# Shaping a minibinder against a SnoaL-like protein

Our target is a bacterial protein containing a SnoaL-like domain. The site we are looking at brings together a helix, part of a sheet and several loops, mixing hydrophobic patches with acidic side chains and exposed backbone.

Here is the target: MDANGKTTREIVERFHDAFENHRPDALDALIGEGCILENTAPAPDGARYEGRKACLDFWKDIAAPASLAFTAEEIWAGKGRGIIRWRLSWGEGEADRVRGVNILRVRDGRIVEAFGYVKG

And here is our starting minibinder, 71 residues long: MNKMFKLAFDLMLYLITQNYRNRVKSAVIRAANPGGPFAITEEEAKEKIKKETKAYVRGLKKLIKQYKESQ

Computed backbone of the complex, before any changes:
């Protein structure tokens, strides 16, 4: 159990749920002060965001639009680490989706790292 | 709320374009490699690319519409 009484899996699932259910304000409770985000794009390294505010600004932008249909293919979590295999769709077929993974670190009940990769 | 701001727009533009590029590249490689297990003819590749381009334009139109509605 984390120091705040929440399991790593609970935090990781709530993070994903904010995107799938388009609830950007749910992210406020999940992100740590020193959070580092490396986005899935652009190549080769992805855009980097440092600090709680920068990460929240980015993630809330992504979570809010109902047109960005996220689903989880698999969530694995334990001992302060998490992996979300996800799908993002904007239409019905293979031409209208990408699949990716976020690798997360949770510390003190909050996300402090999220590194994103997409199949390309 | 259905708002789309610049960060979401930039990411989606990148992802939609990357997906299109990869799928066109795949069709070309498969047509160029007739001995491979996933080989297609040049005519099949042309049809696939036509379908991929149509889907790409549709995706861009949706993205542009949503971004404009957020302004």
């Amino acid at each position: 159990m984390d120091a705040n009484g929440k399991t790593t899996r609970e935090i990781v699932e709530r993070f994903h749920d904010a995107f799938e259910n388009h609830r950007p304000d749910a992210l406020d409770a999940l992100i740590g002060e020193g959070c580092i985000l490396e986005n899935t794009a652009p190549a080769p390294d992805g855009a980097r965001y440092e600090g709680r505010k920068a990460c929240l600004d980015f993630w809330k932008d992504i979570a809010a639009p109902a047109s960005l249909a996220f689903t989880a293919e698999e969530i694995w979590a334990g001992k302060g680490r998490g992996i979300i295999r996800w799908r993002l769709s904007w239409g019905e077929g293979e031409a209208d989706r990408v699949r990716g993974v976020n690798i997360l670190r949770v510390r003190d009940g909050r996300i402090v790292e999220a590194f994103g990769y997409v199949k390309g | 709320m259905n708002k789309m701001f610049k960060l979401a727009f930039d990411l989606m533009l990148y992802l939609i374009t990357q997906n299109y590029r990869n799928r066109v590249k795949s069709a070309v490689i498969r047509a160029a490699n007739p001995g491979g297990p996933f080989a297609i003819t040049e005519e099949e590749a042309k049809e696939k690319i036509k379908k991929e381009t149509k889907a790409y334009v549709r995706g861009l139109k949706k993205l542009i519409k949503q971004y404009k509605e957020s302004q």

The binder lays its first helix across the site, while its N-terminal loop and second helix touch the edges. Every structure and binding outcome here is a computer prediction from a model of the interface, with nothing measured. Each candidate makes one replacement in the parent sequence, meaning the best design so far.

## 1. N19E

We begin in the first helix with N19E, and the modelled interface deteriorates. The binder's Asn19 hydrogen-bonds to the backbone of the target's Ala95 and Arg97 and rests against Val98. The glutamate version cannot be placed reliably. Plausibly, the trouble is losing a hydrogen-bond donor while bringing negative charge to an already acidic loop. We keep asparagine.

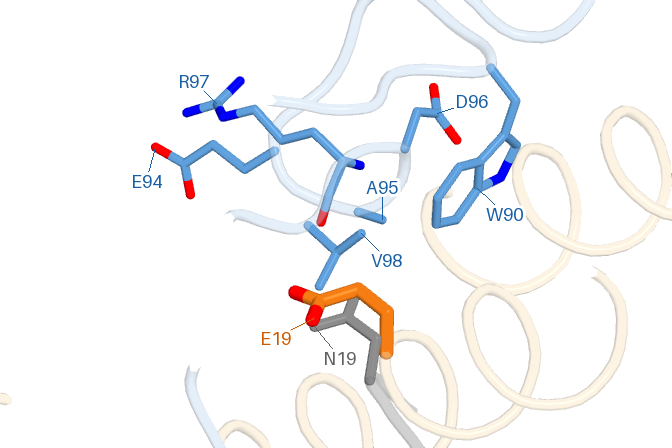
N19E, with the old side chain in gray, the new one in orange, and the target's Trp90 and Glu94 through Val98 in blue. Each close-up shows one of several predicted models, with close polar atoms joined by dashes; the discussion ignores those that don't recur across predictions.

## 2. G59K

G59K, in the second helix, scores below the parent sequence. The binder's Gly59 only grazes the target's Trp90, and with lysine the binding arrangement becomes uncertain. There may be too little room for a long, charged side chain beside that ring, so glycine stays.

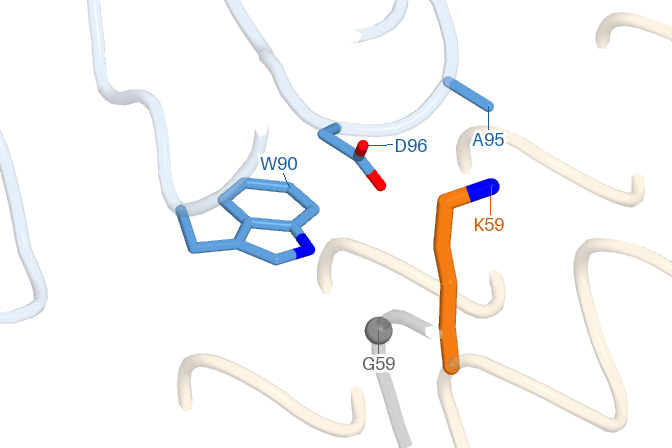
G59K near the target's Trp90, Ala95 and Asp96.

## 3. K3E

Reversing a charge in the N-terminal loop, K3E is disfavored by the calculation. The binder's Lys3 makes only glancing contact with the target's Ala64 and Pro65, and the candidate yields no dependable complex. The contacts do not explain this result.

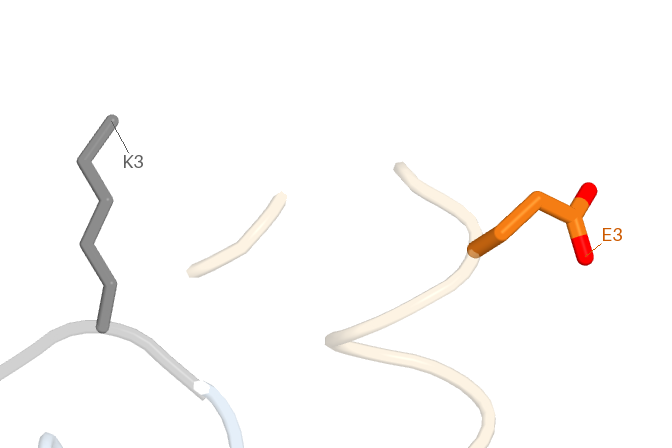
K3E laid onto the parent's pose, with no target residue close enough to draw.

## 4. A8R

With A8R, back in the first helix, the modelled interface deteriorates. The binder's Ala8 tucks its methyl group against the target's Asp61 and Ile62. You might imagine arginine pairing with that aspartate, but no convincing arrangement emerges. The two helices probably approach too closely here for such a large residue.

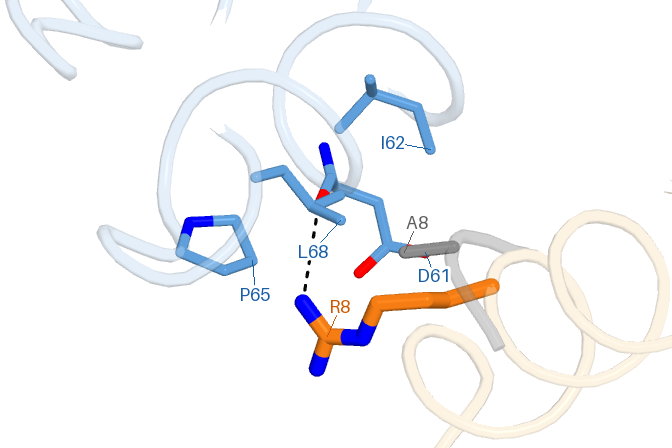
A8R among the target's Asp61, Ile62, Pro65 and Leu68.

## 5. L15I

The calculation disfavors L15I. Midway along the binder's first helix, Leu15 sits against Val98 and Val118 in the target's sheet. Isoleucine is similarly hydrophobic, yet leaves the binder's placement in doubt. Because it branches closer to the backbone, it may reach those valines less well and fit the helix less comfortably.

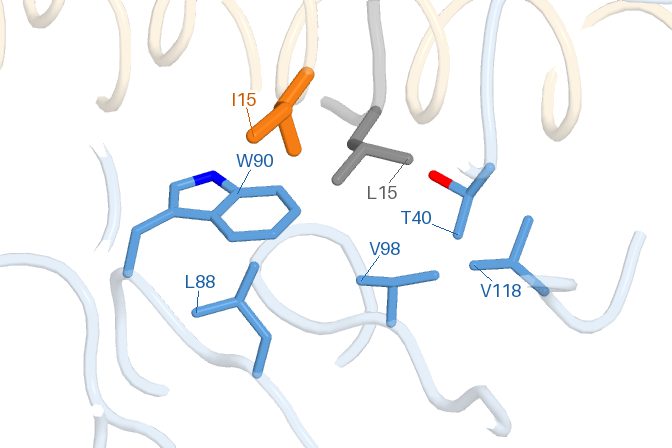
L15I with the target's Thr40, Leu88, Trp90, Val98 and Val118.

## 6. R23A

Next comes R23A, which scores below the parent sequence. Farther along the first helix, the binder's Arg23 leans on the target's Glu94 and Ala95 and forms a salt bridge with Glu94. We have no trustworthy structure for the candidate, but alanine lacks both the reach and the polar tip of arginine, and either could matter.

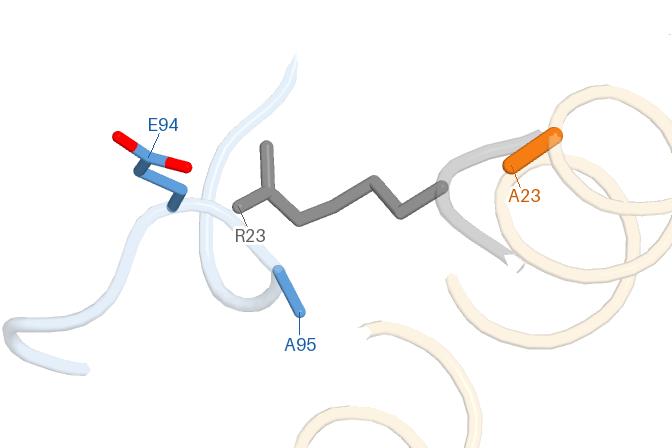
R23A beside the target's Glu94 and Ala95.

## 7. Y14I

When we make Y14I, the modelled interface deteriorates. The binder's Tyr14 does two jobs from the first helix: it covers the target's Ala41 and Pro42, and it hydrogen-bonds to the backbone of Ala43. The candidate has no well-defined binding mode, presumably because isoleucine offers that loop neither a flat ring nor a hydroxyl.

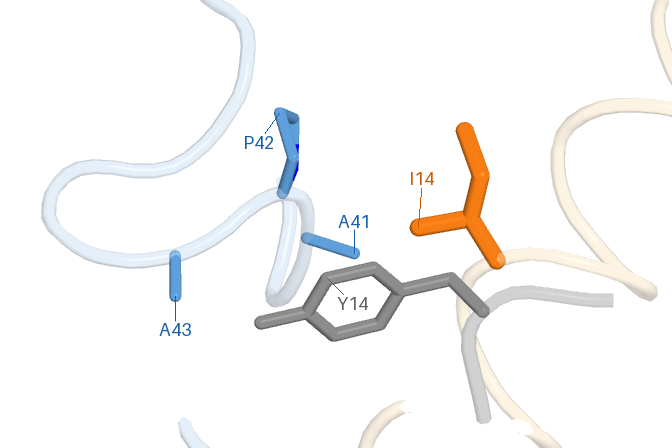
Y14I next to the target's Ala41, Pro42 and Ala43.

## 8. L11K

L11K is disfavored by the calculation. Leu11, on the binder's first helix, lies against the target's Ile62, and with lysine the model cannot settle on a complex. Partly burying a charge beside a hydrophobic residue is a likely cost. Our parent sequence is still the starting design.

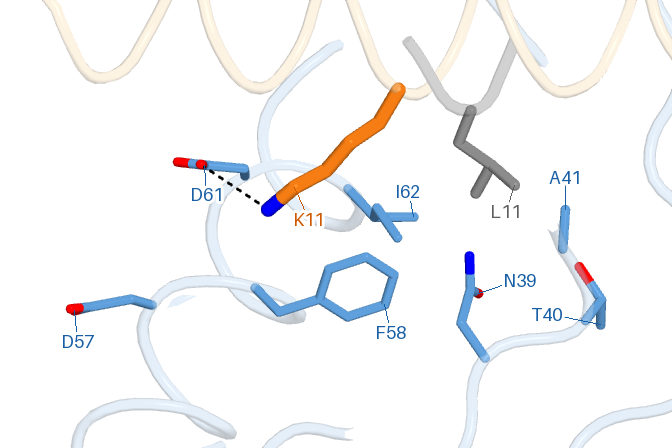
L11K with target residues including Asn39, Phe58, Asp61 and Ile62.

## 9. L11N

At the same position we try L11N, and the modelled interface improves. The binder's Asn11 keeps leucine's contact with the target's Ile62, adds Phe58 and hydrogen-bonds to Asn39. Elsewhere, binder Leu7 picks up target Asp57, while binder Asn19 loses its bond to the backbone of target Arg97.

Compare this with lysine. A short, neutral amide seems able to satisfy a polar partner without the expense of burying a charge. We carry L11N forward.

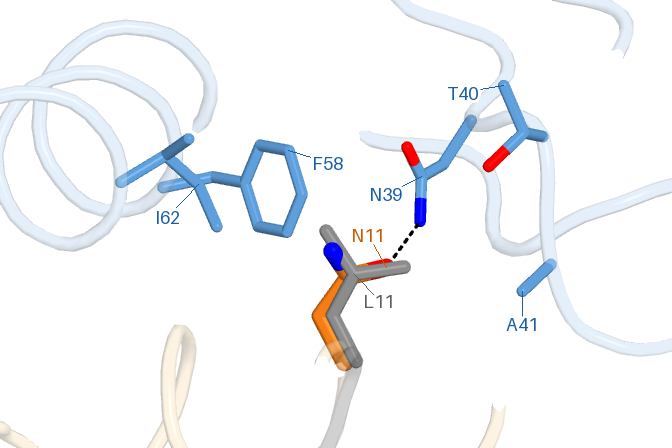
L11N with the target's Asn39, Thr40, Ala41, Phe58 and Ile62.

## 10. F5I

F5I scores far below the new parent sequence. The binder's Phe5 sits in the loop just before the first helix, resting on the target's Asp61. With isoleucine, there is no reliable placement to inspect. One possibility is that branching near the backbone hinders the turn into the helix.

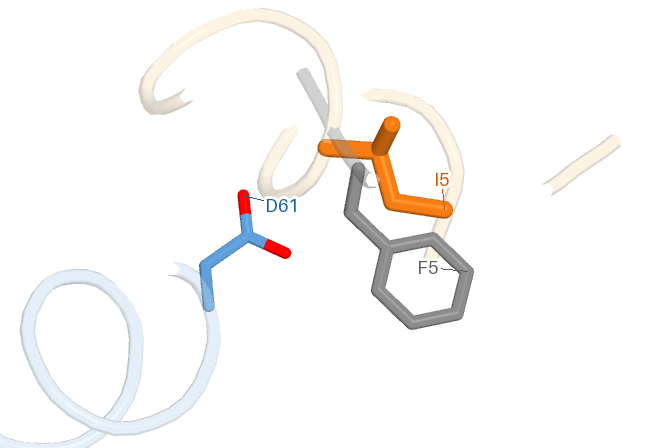
F5I beside the target's Asp61.

## 11. F5G

Now F5G removes that side chain altogether, and the calculation favors it. The binder's Gly5 hardly meets the target's Asp61, where phenylalanine used to lie. But consider its neighbors: the backbones of binder Lys6 and Ala8 now hydrogen-bond to that aspartate.

The first turn of a helix has free NH groups, which suit a carboxylate well. Glycine probably provides the room or flexibility for them to meet. F5G joins L11N in the parent sequence.

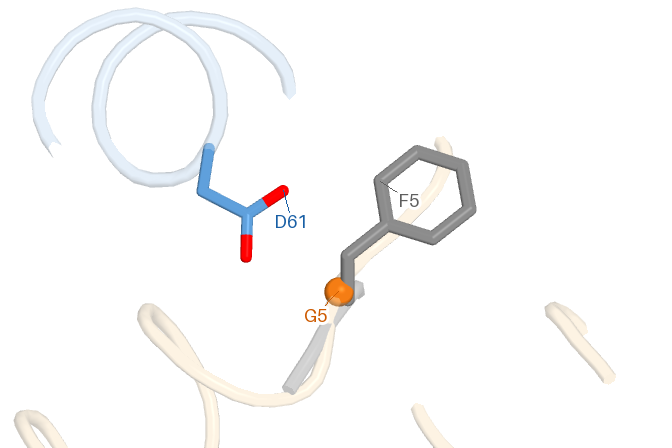
F5G beside the target's Asp61.

## 12. K3W

With K3W, the modelled interface deteriorates. Like lysine, the binder's Trp3 only brushes the target's Ala64 and Pro65, and it also skims Asp61. Farther away, binder Asn19 loses contact with target Trp90. The large ring apparently finds little to settle against, though the contacts leave it unclear why lysine outranks both replacements. Lys3 stays.

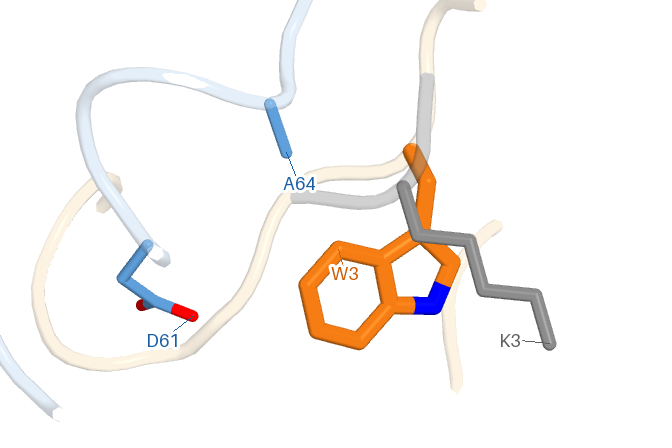
K3W near the target's Asp61 and Ala64.

## 13. Q66E

Over in the second helix, Q66E scores far above the parent sequence. The binder's residue 66 hydrogen-bonds to the target's Ser67 both before and after. Elsewhere, binder Leu15 regains its packing against target Val98 and Val118, and binder Arg23 bonds to the backbone of target Arg97.

A carboxylate can accept a stronger hydrogen bond from serine than an amide can, which may help seat the whole binder. That is an inference, since the local partner is unchanged. We carry Q66E forward.

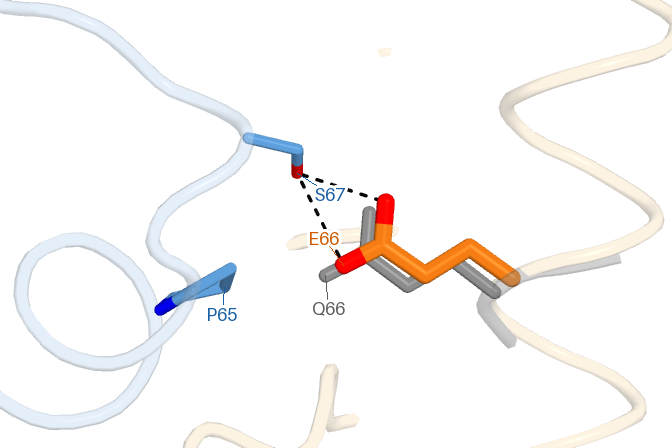
Q66E with the target's Pro65 and Ser67.

## 14. G5F

G5F puts phenylalanine back in the loop, and the modelled interface deteriorates sharply. The binder's Phe5 lies against the target's Asp61 again, where glycine scarcely touched, but the backbone bonds from binder Lys6 and Ala8 to that aspartate disappear. Binder Leu15 also loses target Val98, although binder Arg23 gains a salt bridge to target Glu94. This reversal supports the idea that glycine lets the backbone approach, and we keep it.

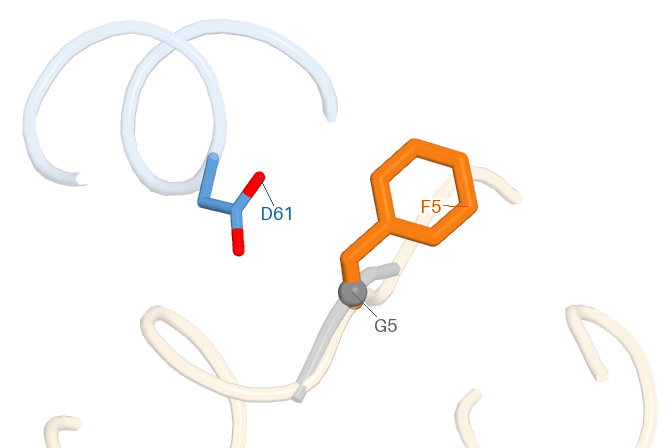
G5F next to the target's Asp61.

## 15. E66V

The calculation strongly disfavors E66V. Valine's side chain cannot hydrogen-bond, and the binder's Val66 hardly reaches the target's Ser67. Binder Leu15 loses target Val98 and Val118, and binder Asn22 loses target Gly120. Binder Arg23 gains packing and a salt bridge with target Glu94, evidently too little to compensate. The polar link from the second helix may therefore help position the first.

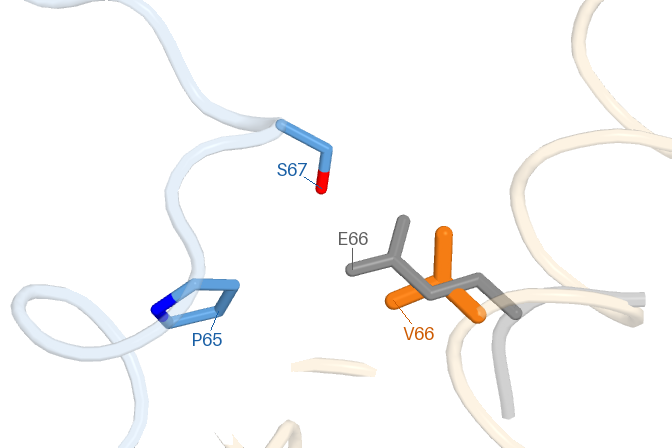
E66V with the target's Pro65 and Ser67.

## 16. L7W

Near the start of the first helix, L7W scores far below the parent sequence. The binder's Trp7 keeps leucine's contacts with the target's Asp57, Phe58 and Asp61 and adds Tyr49. The backbone of binder Gly5 also bonds to Asp61, and binder Arg23 forms a salt bridge with target Glu94 while losing its bond to that residue's backbone.

Meanwhile, binder Ala8 no longer packs against target Asp61, nor binder Asn11 against target Phe58. The larger ring seems to win its extra contact by displacing its neighbors, so leucine stays.

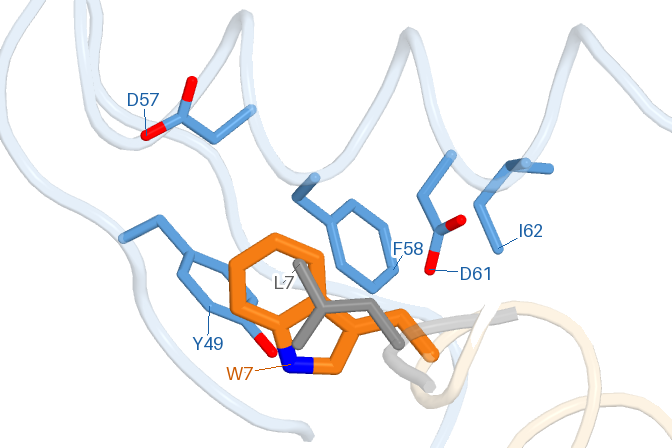
L7W among the target's Tyr49, Asp57, Phe58, Asp61 and Ile62.

## 17. M12V

After M12V, the modelled interface deteriorates greatly. From the first helix, the binder's Met12 reaches the target's Leu68, Leu88 and Trp90, whereas valine misses Leu88. The binder's Asn11, Leu15 and Asn19 also lose the target's Phe58, Val118 and Trp90, respectively.

There are gains, with binder Leu15 meeting target Trp90 and binder Asn2 bonding to the target backbone at His22 and Ala64. Still, methionine's long, flexible chain appears to fill this hydrophobic patch much better, and we retain it.

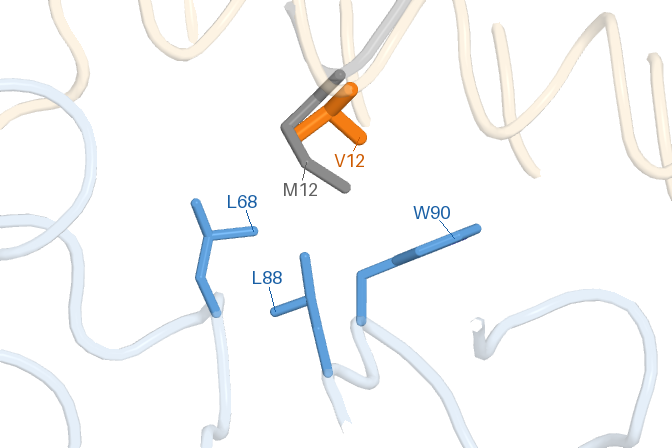
M12V with the target's Leu68, Leu88 and Trp90.

## 18. G5L

G5L is heavily disfavored by the calculation. The binder's Gly5 makes only faint contact with the target's Asp61, and leucine leaves us without a credible complex. Phenylalanine, isoleucine and leucine all trail glycine, which suggests that this loop needs space or backbone freedom more than hydrophobic surface.

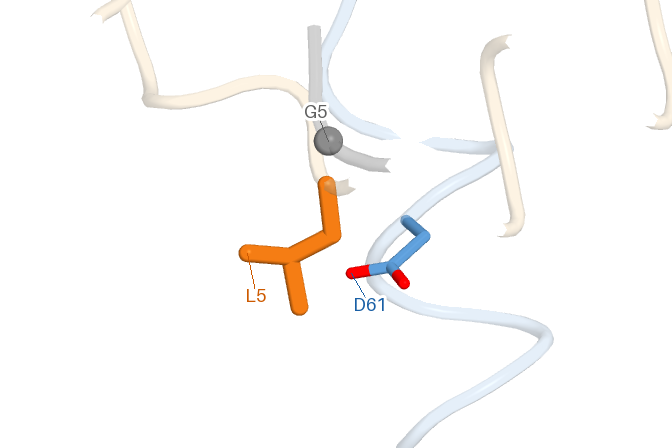
G5L near the target's Asp61.

## 19. E66D

E66D scores about level with the parent sequence. The binder's Asp66 preserves glutamate's hydrogen bond to the target's Ser67, although binder Lys62 loses its bond to the backbone of target Trp90. Taken with glutamine and valine, this suggests that the carboxylate matters more than its exact reach. The parent sequence keeps Glu66.

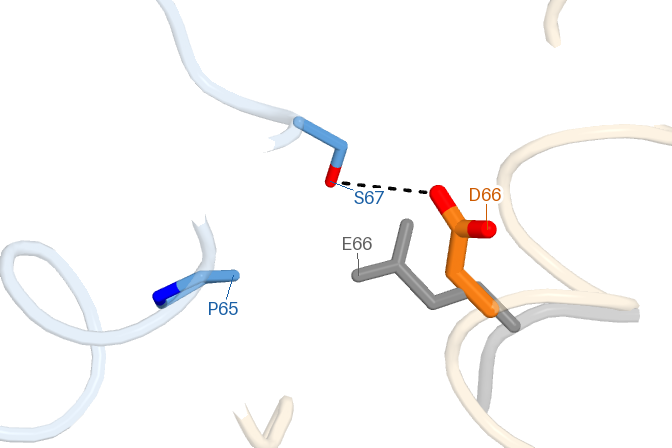
E66D with the target's Pro65 and Ser67.

## What this target wants from a binder

The best design of the series carries F5G, L11N and Q66E. It scores far above the start, and its interface is predicted with confidence.

Here is its sequence: MNKMGKLAFDNMLYLITQNYRNRVKSAVIRAANPGGPFAITEEEAKEKIKKETKAYVRGLKKLIKEYKESQ

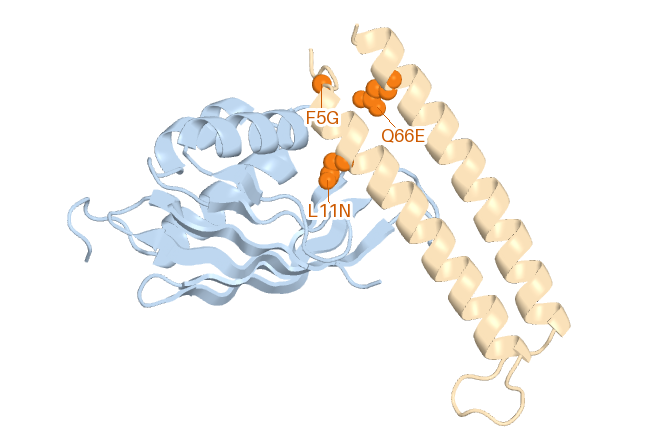
The whole final complex, with the target pale blue, the binder pale orange and the side chains that differ from the start as orange spheres.

So what should you take away? The predictions favor a first helix whose side chains fit the target closely. Binder Leu7 and a small Ala8 sit against the target's helix, a long Met12 reaches target Leu68, Leu88 and Trp90, and binder Leu15 covers target Val98 and Val118. Binder Tyr14 supplies a ring and a hydrogen bond to the target loop around Pro42.

They also favor well-placed polar groups. On the binder, that means neutral asparagines at 11 and 19, for target Asn39 and the Ala95 backbone, arginine at 23 for the target backbone at Glu94 and Arg97, and either acidic residue at 66 for target Ser67. Glycine at 5 appears to let the binder's backbone engage target Asp61.

The calculation argues against extra bulk at binder positions 5, 7, 8 and 59, against branching near the backbone at 12, 14, 15 and 66, and against lysine at 11, glutamate at 19, or glutamate or tryptophan at 3. Be wary, too, of judging by one attractive contact: the salt bridge from binder Arg23 to target Glu94 appears in several strongly disfavored candidates and is absent from the best. What the predictions favor is close packing and hydrogen bonding that hold together across the whole site.